Interviewer: The binder covers a helical surface rich in arginine on our target, a MurR/RpiR family transcriptional regulator.

The target's sequence is: MEAKAEVQKPKTVLDLESMLAVQGVTLSFRQERVARFAVAYPEIVAFGTANSLAVRCSVTQSTVVRLAISLGFESYREFRRVFRQHVKVNATYR

The starting 94-residue minibinder is: SDDDDKRPVPVYVELEKDDDGKVEPIFVGFKDKDSAEKYDAKIDVDYDEDTKTATVTLTLVNKKTGKKKGEKTVTVTVDPEEDDGTADQEFIIN

Predicted structure:
């Protein structure tokens, strides 16, 4: 019997942080490193690319993309959107 | 508050074509925290459905004085069949 992940993809940075605090998401060691870095420095994710995040975390770009997929996102861009919403509070467009 | 500040200000914009056919910014962010505290970003978008091109003008205005720091206009392709009708654009405002 396979364990089913019941956690929905995170909608906020705080959701992601909570997911990492509990055993509900199967991540590799390197994927977890990226996820914890992203929670700690959401602005770096918001203003960067999959490659720039990979460089900051000393992993490959494919590891970063696979992290996004493992968390239930359809793409890295969708994953990045969570962090962009997190930093958006100070740049309101009418 | 120094209106003579000549430092370039990077501003990141993500555009999205909505269901009404309008193209609007869904993310506007300053990479630099001092700039985020100092300036408001004003964005005007004129979208041409035939060419799938947005003409985007971004103006930075000092929050305290109301004076214009700078302005830049670029063209960006926003194709509804690509990236869910979204596009990323960086502006460097001098």
């Amino acid at each position: 019997m396979e364990a089913k992940a019941e956690v929905q993809k995170p909608k906020t940075v705080l959701d992601l942080e909570s997911m990492l605090a509990v055993q509900g998401v199967t991540l590799s060691f390197r994927q977890e490193r990226v996820a914890r870095f992203a929670v700690a420095y959401p602005e770096i994710v918001a203003f960067g690319t999959a490659n720039s995040l990979a460089v900051r975390c000393s992993v490959t770009q494919s590891t970063v993309v696979r992290l996004a997929i493992s968390l239930g996102f359809e793409s890295y861009r969708e994953f990045r959107r969570v962090f962009r919403q997190h930093v958006k509070v100070n740049a309101t467009y009418r | 508050s120094d209106d003579d500040d000549k430092r370039p200000v990077p501003v990141y914009v993500e555009l999205e074509k909505d269901d009404d056919g309008k193209v609007e910014p869904i993310f506007v962010g300053f990479k630099d925290k001092d700039s985020a505290e100092k300036y408001d970003a004003k964005i005007d978008v004129d979208y041409d459905e035939d060419t799938k091109t947005a003409t985007v003008t971004l103006t930075l205005v000092n929050k305290k004085t109301g004076k214009k720091k700078g302005e830049k206009t670029v063209t960006v392709t926003v194709d509804p069949e690509e990236d869910d009708g979204t596009a990323d654009q960086e502006f460097i405002i001098n």

How do they meet?

Designer: The binder's Tyr12, Phe27 and Lys31 lie against the target's Phe47, and Phe27 also rests on target Arg84. Binder Glu14 forms salt bridges with target Arg81 and Arg84, and binder Asp88 with Arg80 and Arg84. All the structures and effects we discuss are computed, and none is confirmed by experiment.

Interviewer: Each step alters the incumbent, the best design so far. What comes of I26V with F27W?

Designer: The predicted effect is positive. Both sit on the binder's second strand. Trp27 keeps the contacts with target Phe47 and Arg84, adds Ala46 and hydrogen-bonds to Arg84's backbone, plausibly thanks to its larger ring and NH group. Ile26 only grazed the target, whereas Val26 makes a backbone hydrogen bond to target Tyr93. The binder shifts, and its Val28 also meets Tyr93. The changes share the credit and enter the incumbent.

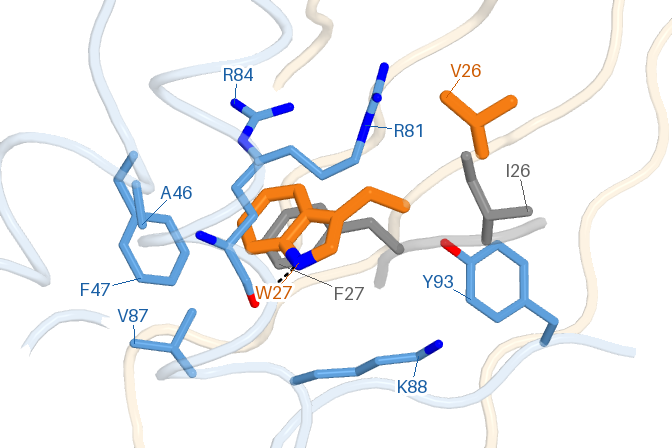
F27W and I26V, with old side chains gray, new ones orange and target residues, including Ala46, Phe47, Arg84 and Tyr93, blue. In every panel, a dashed line is a polar contact in that particular model; the text goes by what most predictions agree on, which may be fewer bonds.

Interviewer: What about E14Q with K63E?

Designer: Predicted binding is far weaker, with no reliable placement of the binder. Glu14, on the first strand, pairs with target Arg77, Arg80 and Arg84 in the incumbent, and glutamine offers similar reach without the charge. Binder Lys63 is a loop residue with no lasting target contact, so I suspect position 14.

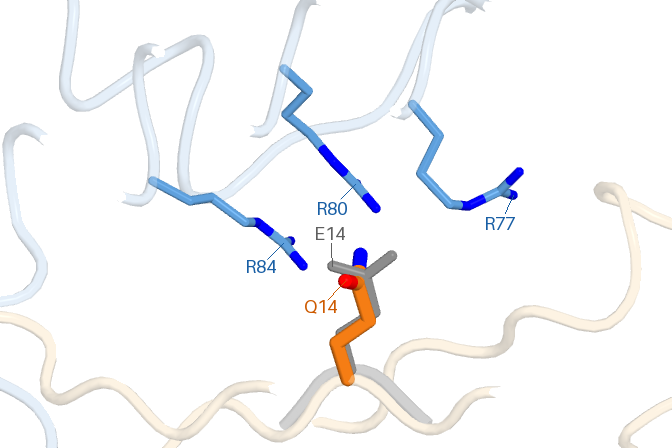
E14Q laid onto the earlier design's pose, with target Arg77, Arg80 and Arg84.

Interviewer: And K33R with D83S?

Designer: Predicted binding is about the same, so the incumbent stays. Neither lysine nor arginine at 33, in the binder's first helix, holds a contact. Serine at loop position 83 loses only a faint touch on target Arg77, while binder Trp27 picks up target Lys88.

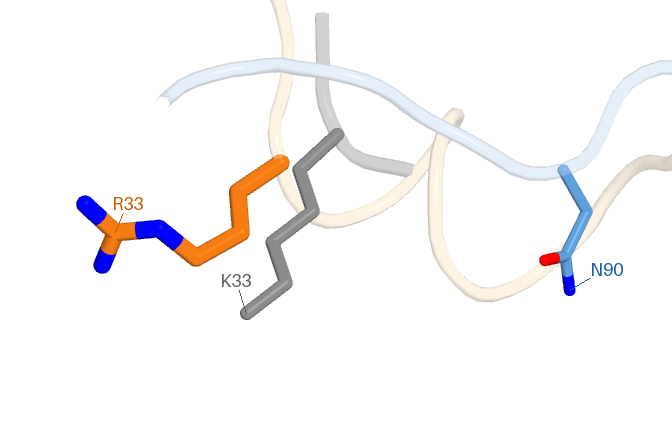
K33R, with target Asn90.

Interviewer: Suppose E14Q comes with D83N?

Designer: That variant is predicted to bind far worse, and its position on the target is uncertain. Since serine was tolerated at binder position 83, removing the charge that Glu14 presents to the arginines is again the likelier cause.

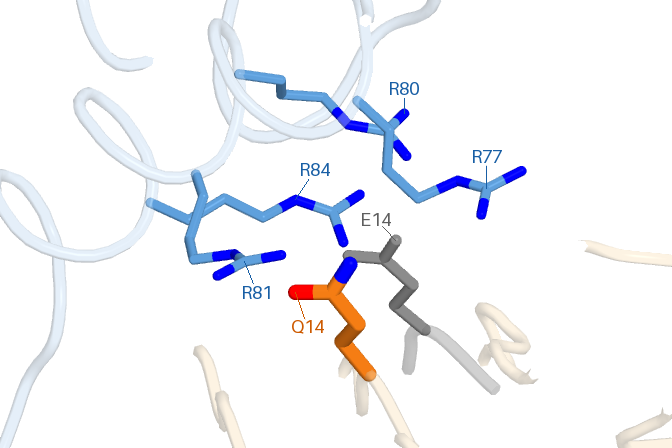
E14Q, with target Arg77, Arg80, Arg81 and Arg84.

Interviewer: How does W27A with D88G fare?

Designer: The predicted effect is strongly negative, and no dependable complex emerges. Alanine removes the ring lying against target Ala46, Phe47 and Arg84. Glycine, in the binder's sixth strand, removes the acid paired with Arg80 and Arg84. Either loss could be enough.

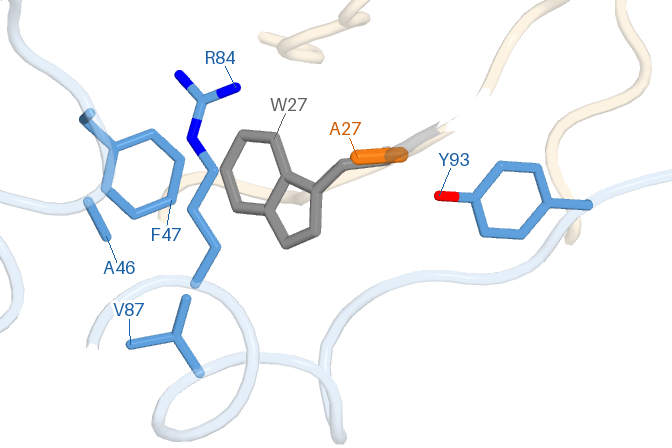
W27A laid onto the earlier design's pose, with target residues including Ala46, Phe47 and Arg84.

Interviewer: What happens with E14D and V26I?

Designer: Predicted binding is weaker. Asp14 keeps the salt bridge to target Arg84 but loses Arg77 and Arg80, which fits a side chain with the same charge and less reach. Ile26 loses the backbone hydrogen bond to target Tyr93, and binder Thr86 leaves Arg77. This step cannot separate the two changes.

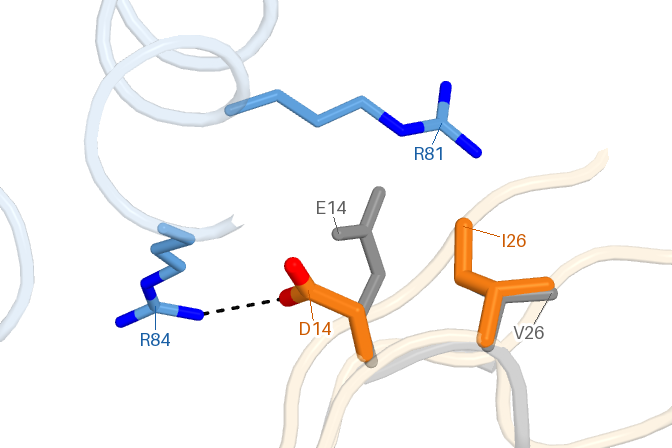
E14D and V26I, with the old binder laid onto the new pose, beside target Arg81 and Arg84.

Interviewer: And G29K together with I43W?

Designer: It is predicted to bind much worse, with no trustworthy binding geometry. Gly29, on the second strand, just brushes target Phe47, and Ile43, on the third, brushes Arg94. Both replacements are bulkier and might crowd the interface or disturb the binder's sheet.

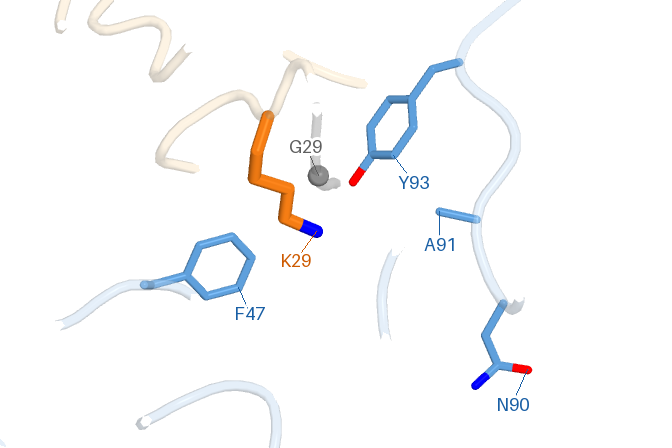
G29K, with target Phe47, Asn90, Ala91 and Tyr93.

Interviewer: What does E14S with V28I do?

Designer: Its predicted effect is sharply negative, leaving the binder's placement unresolved. Serine has neither the charge nor the length that Glu14 brings to the arginines. Binder Val28 rests against target Ala91 and Tyr93, so the larger isoleucine may also contribute.

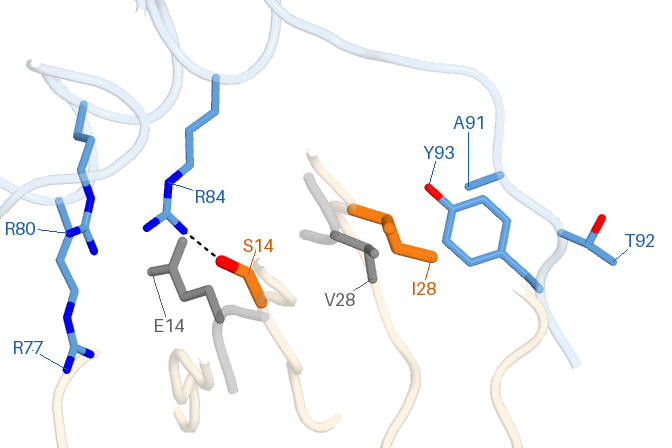
E14S and V28I, with target Arg77, Arg80, Arg84, Ala91, Thr92 and Tyr93.

Interviewer: How about F30N with D88Y?

Designer: Predicted binding is much weaker, again without a credible complex. Tyrosine cannot replace Asp88's salt bridges to target Arg80 and Arg84. Phe30, on the second strand, only skims target Phe47, Asn90 and Ala91, though its ring could be supporting the binder's own fold.

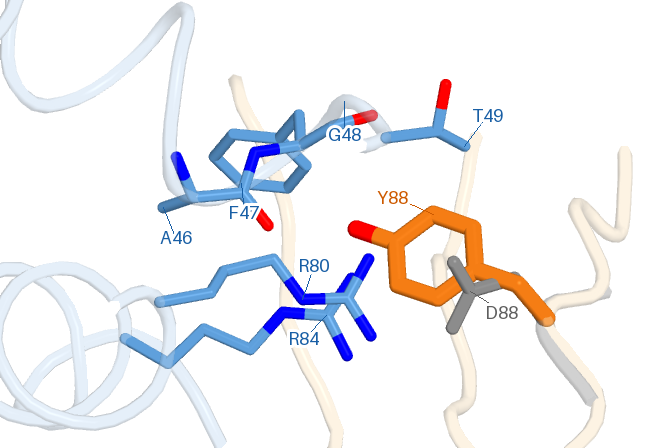
D88Y laid onto the earlier design's pose, with target residues including Phe47, Arg80 and Arg84.

Interviewer: And P25W with K31F?

Designer: This pair is predicted to bind far worse, and the binder finds no convincing position. Pro25, on the second strand, lies against target Tyr93, and Lys31, in a loop, against Phe47. Aromatic replacements might seem to suit those partners, but one or both may be too bulky.

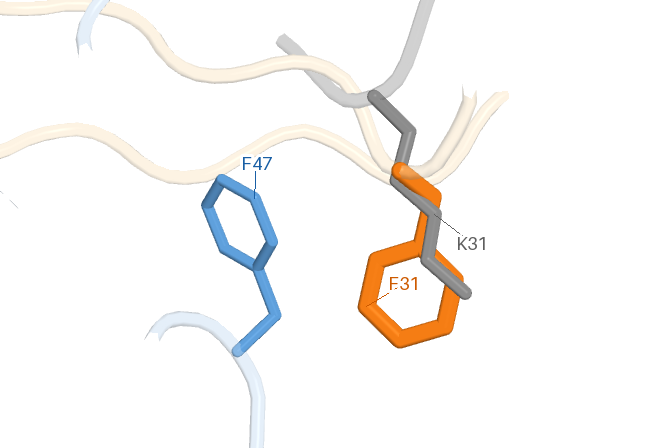
K31F, with target Phe47.

Interviewer: What follows from Y12Q with A41D?

Designer: The predicted effect is positive, and both enter the incumbent. Gln12, on the first strand, still lies against target Phe47. On the third strand, Ala41 only grazed target Thr92 and Tyr93, while Asp41 forms a salt bridge with Arg94, at the tip of the target's tail. Binder Val26 now makes a backbone-to-backbone hydrogen bond with Arg94, and Trp27 gains target Ala91 and Tyr93 as Val28 loses them and Pro25 leaves Tyr93. The new acid may anchor the tail, although its effect is not isolated.

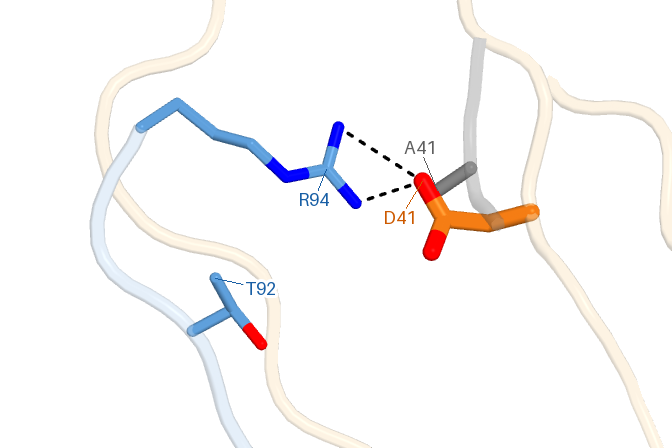
A41D, with target Thr92 and Arg94.

Interviewer: What about K33E with D88I?

Designer: Predicted binding is far weaker, and no reliable arrangement appears. Binder Lys33 now rests against target Asn90, and glutamate reverses its charge. Isoleucine at 88 offers no charge to target Arg80 and Arg84. Every replacement of Asp88 so far accompanies a large drop, though always alongside another change.

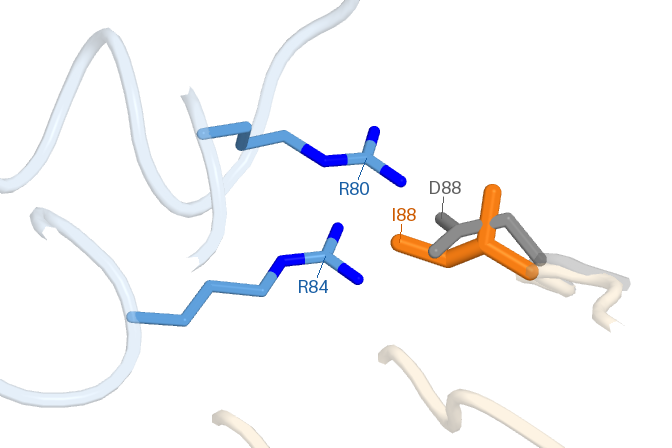
D88I laid onto the earlier design's pose, with target Arg80 and Arg84.

Interviewer: And E24K with V26I?

Designer: The design is predicted to bind better and becomes the incumbent. Position 24, on the second strand, has no lasting contact before or after. Ile26 keeps valine's backbone bond to target Arg94. Elsewhere, binder Asp83 settles against target Arg77 and forms a salt bridge, but the changed residues' own contacts do not explain the gain. V26I also appeared in a weaker variant, so isoleucine has no clear advantage by itself.

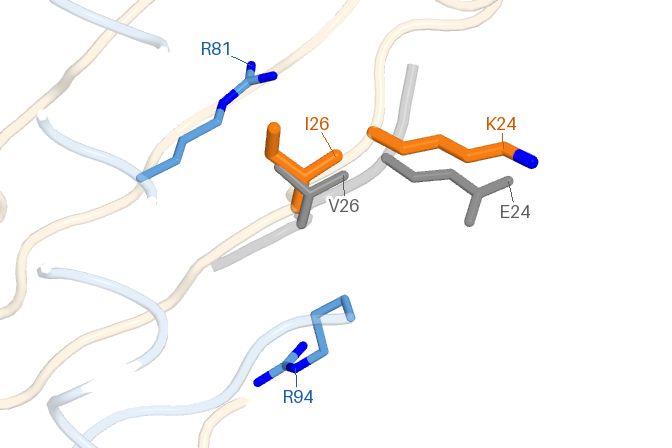
V26I and E24K, with target Arg81 and Arg94.

Interviewer: What is the effect of D34K with A36P?

Designer: The predicted effect is negative. Both lie in the first helix, where position 34 holds no contact either way. Pro36 loses alanine's contact with target Asn90, and proline may distort the helix. The binder moves: its Glu14 gains a salt bridge to target Arg80, but Ile26 loses its bond to Arg94, and Trp27 loses Ala91 and Tyr93.

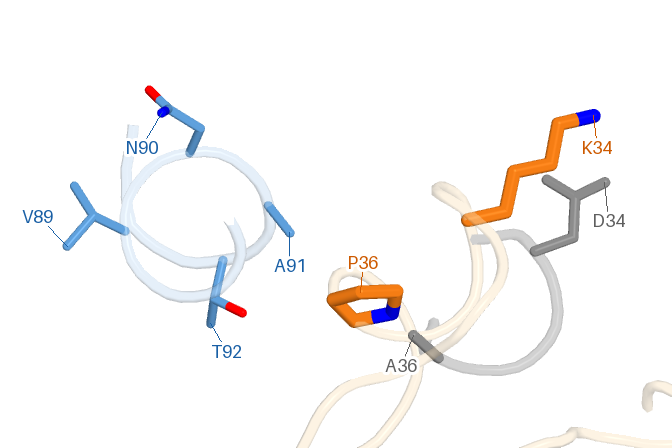
A36P and D34K, with target Val89, Asn90, Ala91 and Thr92.

Interviewer: And P10S with A87V?

Designer: Predicted binding is essentially unchanged, and the incumbent stands. These positions, on the first and sixth strands, make no lasting target contact before or after. Binder Lys33 gains target Val89, while Lys31 lets go of Phe47.

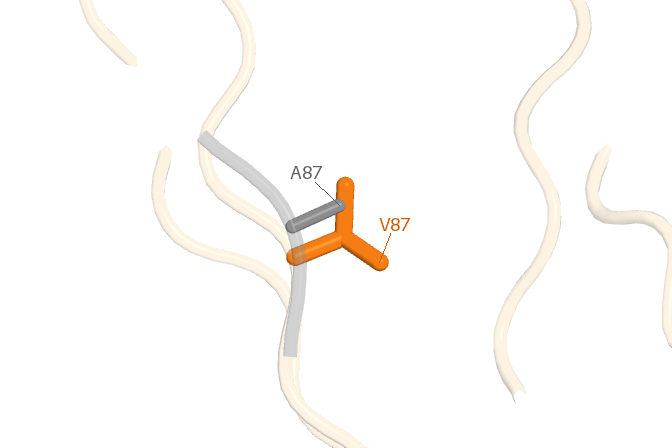
A87V, with no target residue close enough to be drawn.

Interviewer: How does E16M with D41W turn out?

Designer: It is predicted to bind much worse. Met16, on the first strand, loses glutamate's light touch on target Arg81. Trp41 gives up the salt bridge to Arg94. Binder Ile26's backbone bond and Trp27's contacts with target Ala91 and Tyr93 also disappear. These all arrived with Asp41, which supports the idea that it holds the tail.

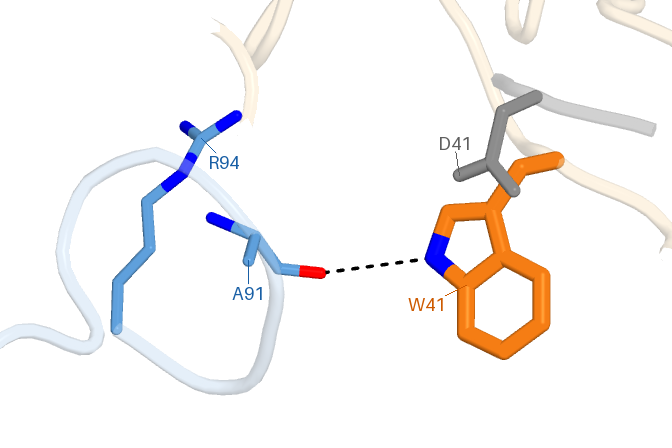
D41W, with target Ala91 and Arg94.

Interviewer: What about G29L with K33H?

Designer: The predicted effect is strongly negative, with the binder's position left in doubt. Gly29 sits close to target Phe47, Asn90 and Ala91, perhaps leaving no room for leucine, or for lysine earlier. Binder Lys33 now bridges to target Glu43 as well as touching Asn90, and the shorter, mostly neutral histidine is a poor substitute. Either change could be responsible.

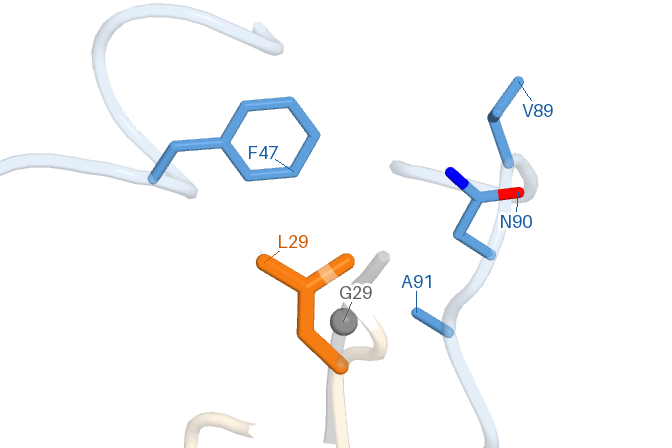
G29L, with target Phe47, Val89, Asn90 and Ala91.

Interviewer: And E16W with P25Q?

Designer: Predicted binding is far weaker. Trp16 lies against target Arg81, which glutamate only grazed, and Gln25 skims Tyr93 and Arg94, where proline skimmed Arg94. But the binder shifts, its Val28 leaving Arg94 and its Lys33 leaving Asn90. The new contact seems not to compensate for a looser hold on the tail.

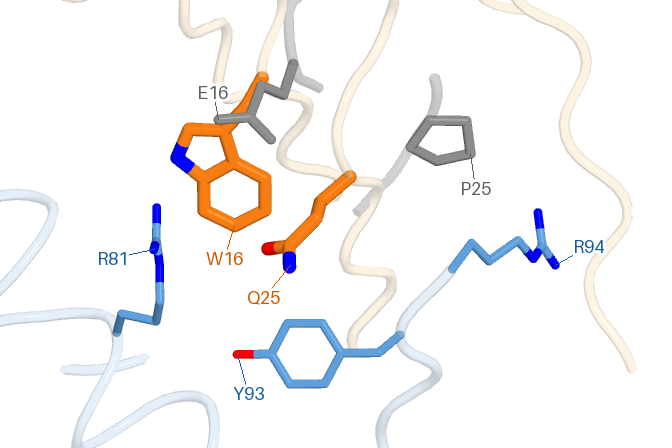
E16W and P25Q, with target Arg81, Tyr93 and Arg94.

Interviewer: Which design is best overall?

Designer: The incumbent carrying Y12Q, E24K, F27W and A41D, with position 26 back at isoleucine. It is predicted to bind far better than the start, and its interface is modelled with confidence.

Its sequence is: SDDDDKRPVPVQVELEKDDDGKVKPIWVGFKDKDSAEKYDDKIDVDYDEDTKTATVTLTLVNKKTGKKKGEKTVTVTVDPEEDDGTADQEFIIN

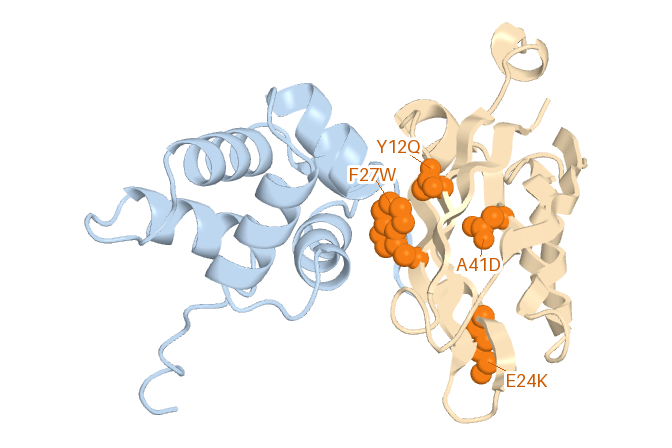
The whole final complex, with the target pale blue, the binder pale orange and side chains that differ from the start as orange spheres.

Interviewer: So what does this target want from a binder?

Designer: The changes come in pairs, so single positions are judged by inference. The predictions favor acids facing the target's arginines: Glu14, with its full reach, at Arg84, Asp88 at Arg80 and Arg84, and Asp41 at Arg94. Asp83 and Thr86 add contacts with Arg77. They also favor a large aromatic, Trp27, against target Ala46, Phe47, Arg84, Ala91 and Tyr93, with the binder's Gln12 and Lys31 also meeting Phe47.

The target's tail lies along the binder's second strand, where Ile26, Val28 and Phe30 bond backbone to backbone with Arg94, Thr92 and Asn90. Beside it, the predictions favor a small Ala36 against target Asn90 and a positive Lys33 near target Glu43. They disfavor removing the acids at binder positions 14, 41 and 88, adding bulk at Gly29 or Pro25, placing proline at 36, and gaining a local contact at the cost of the hold on the tail.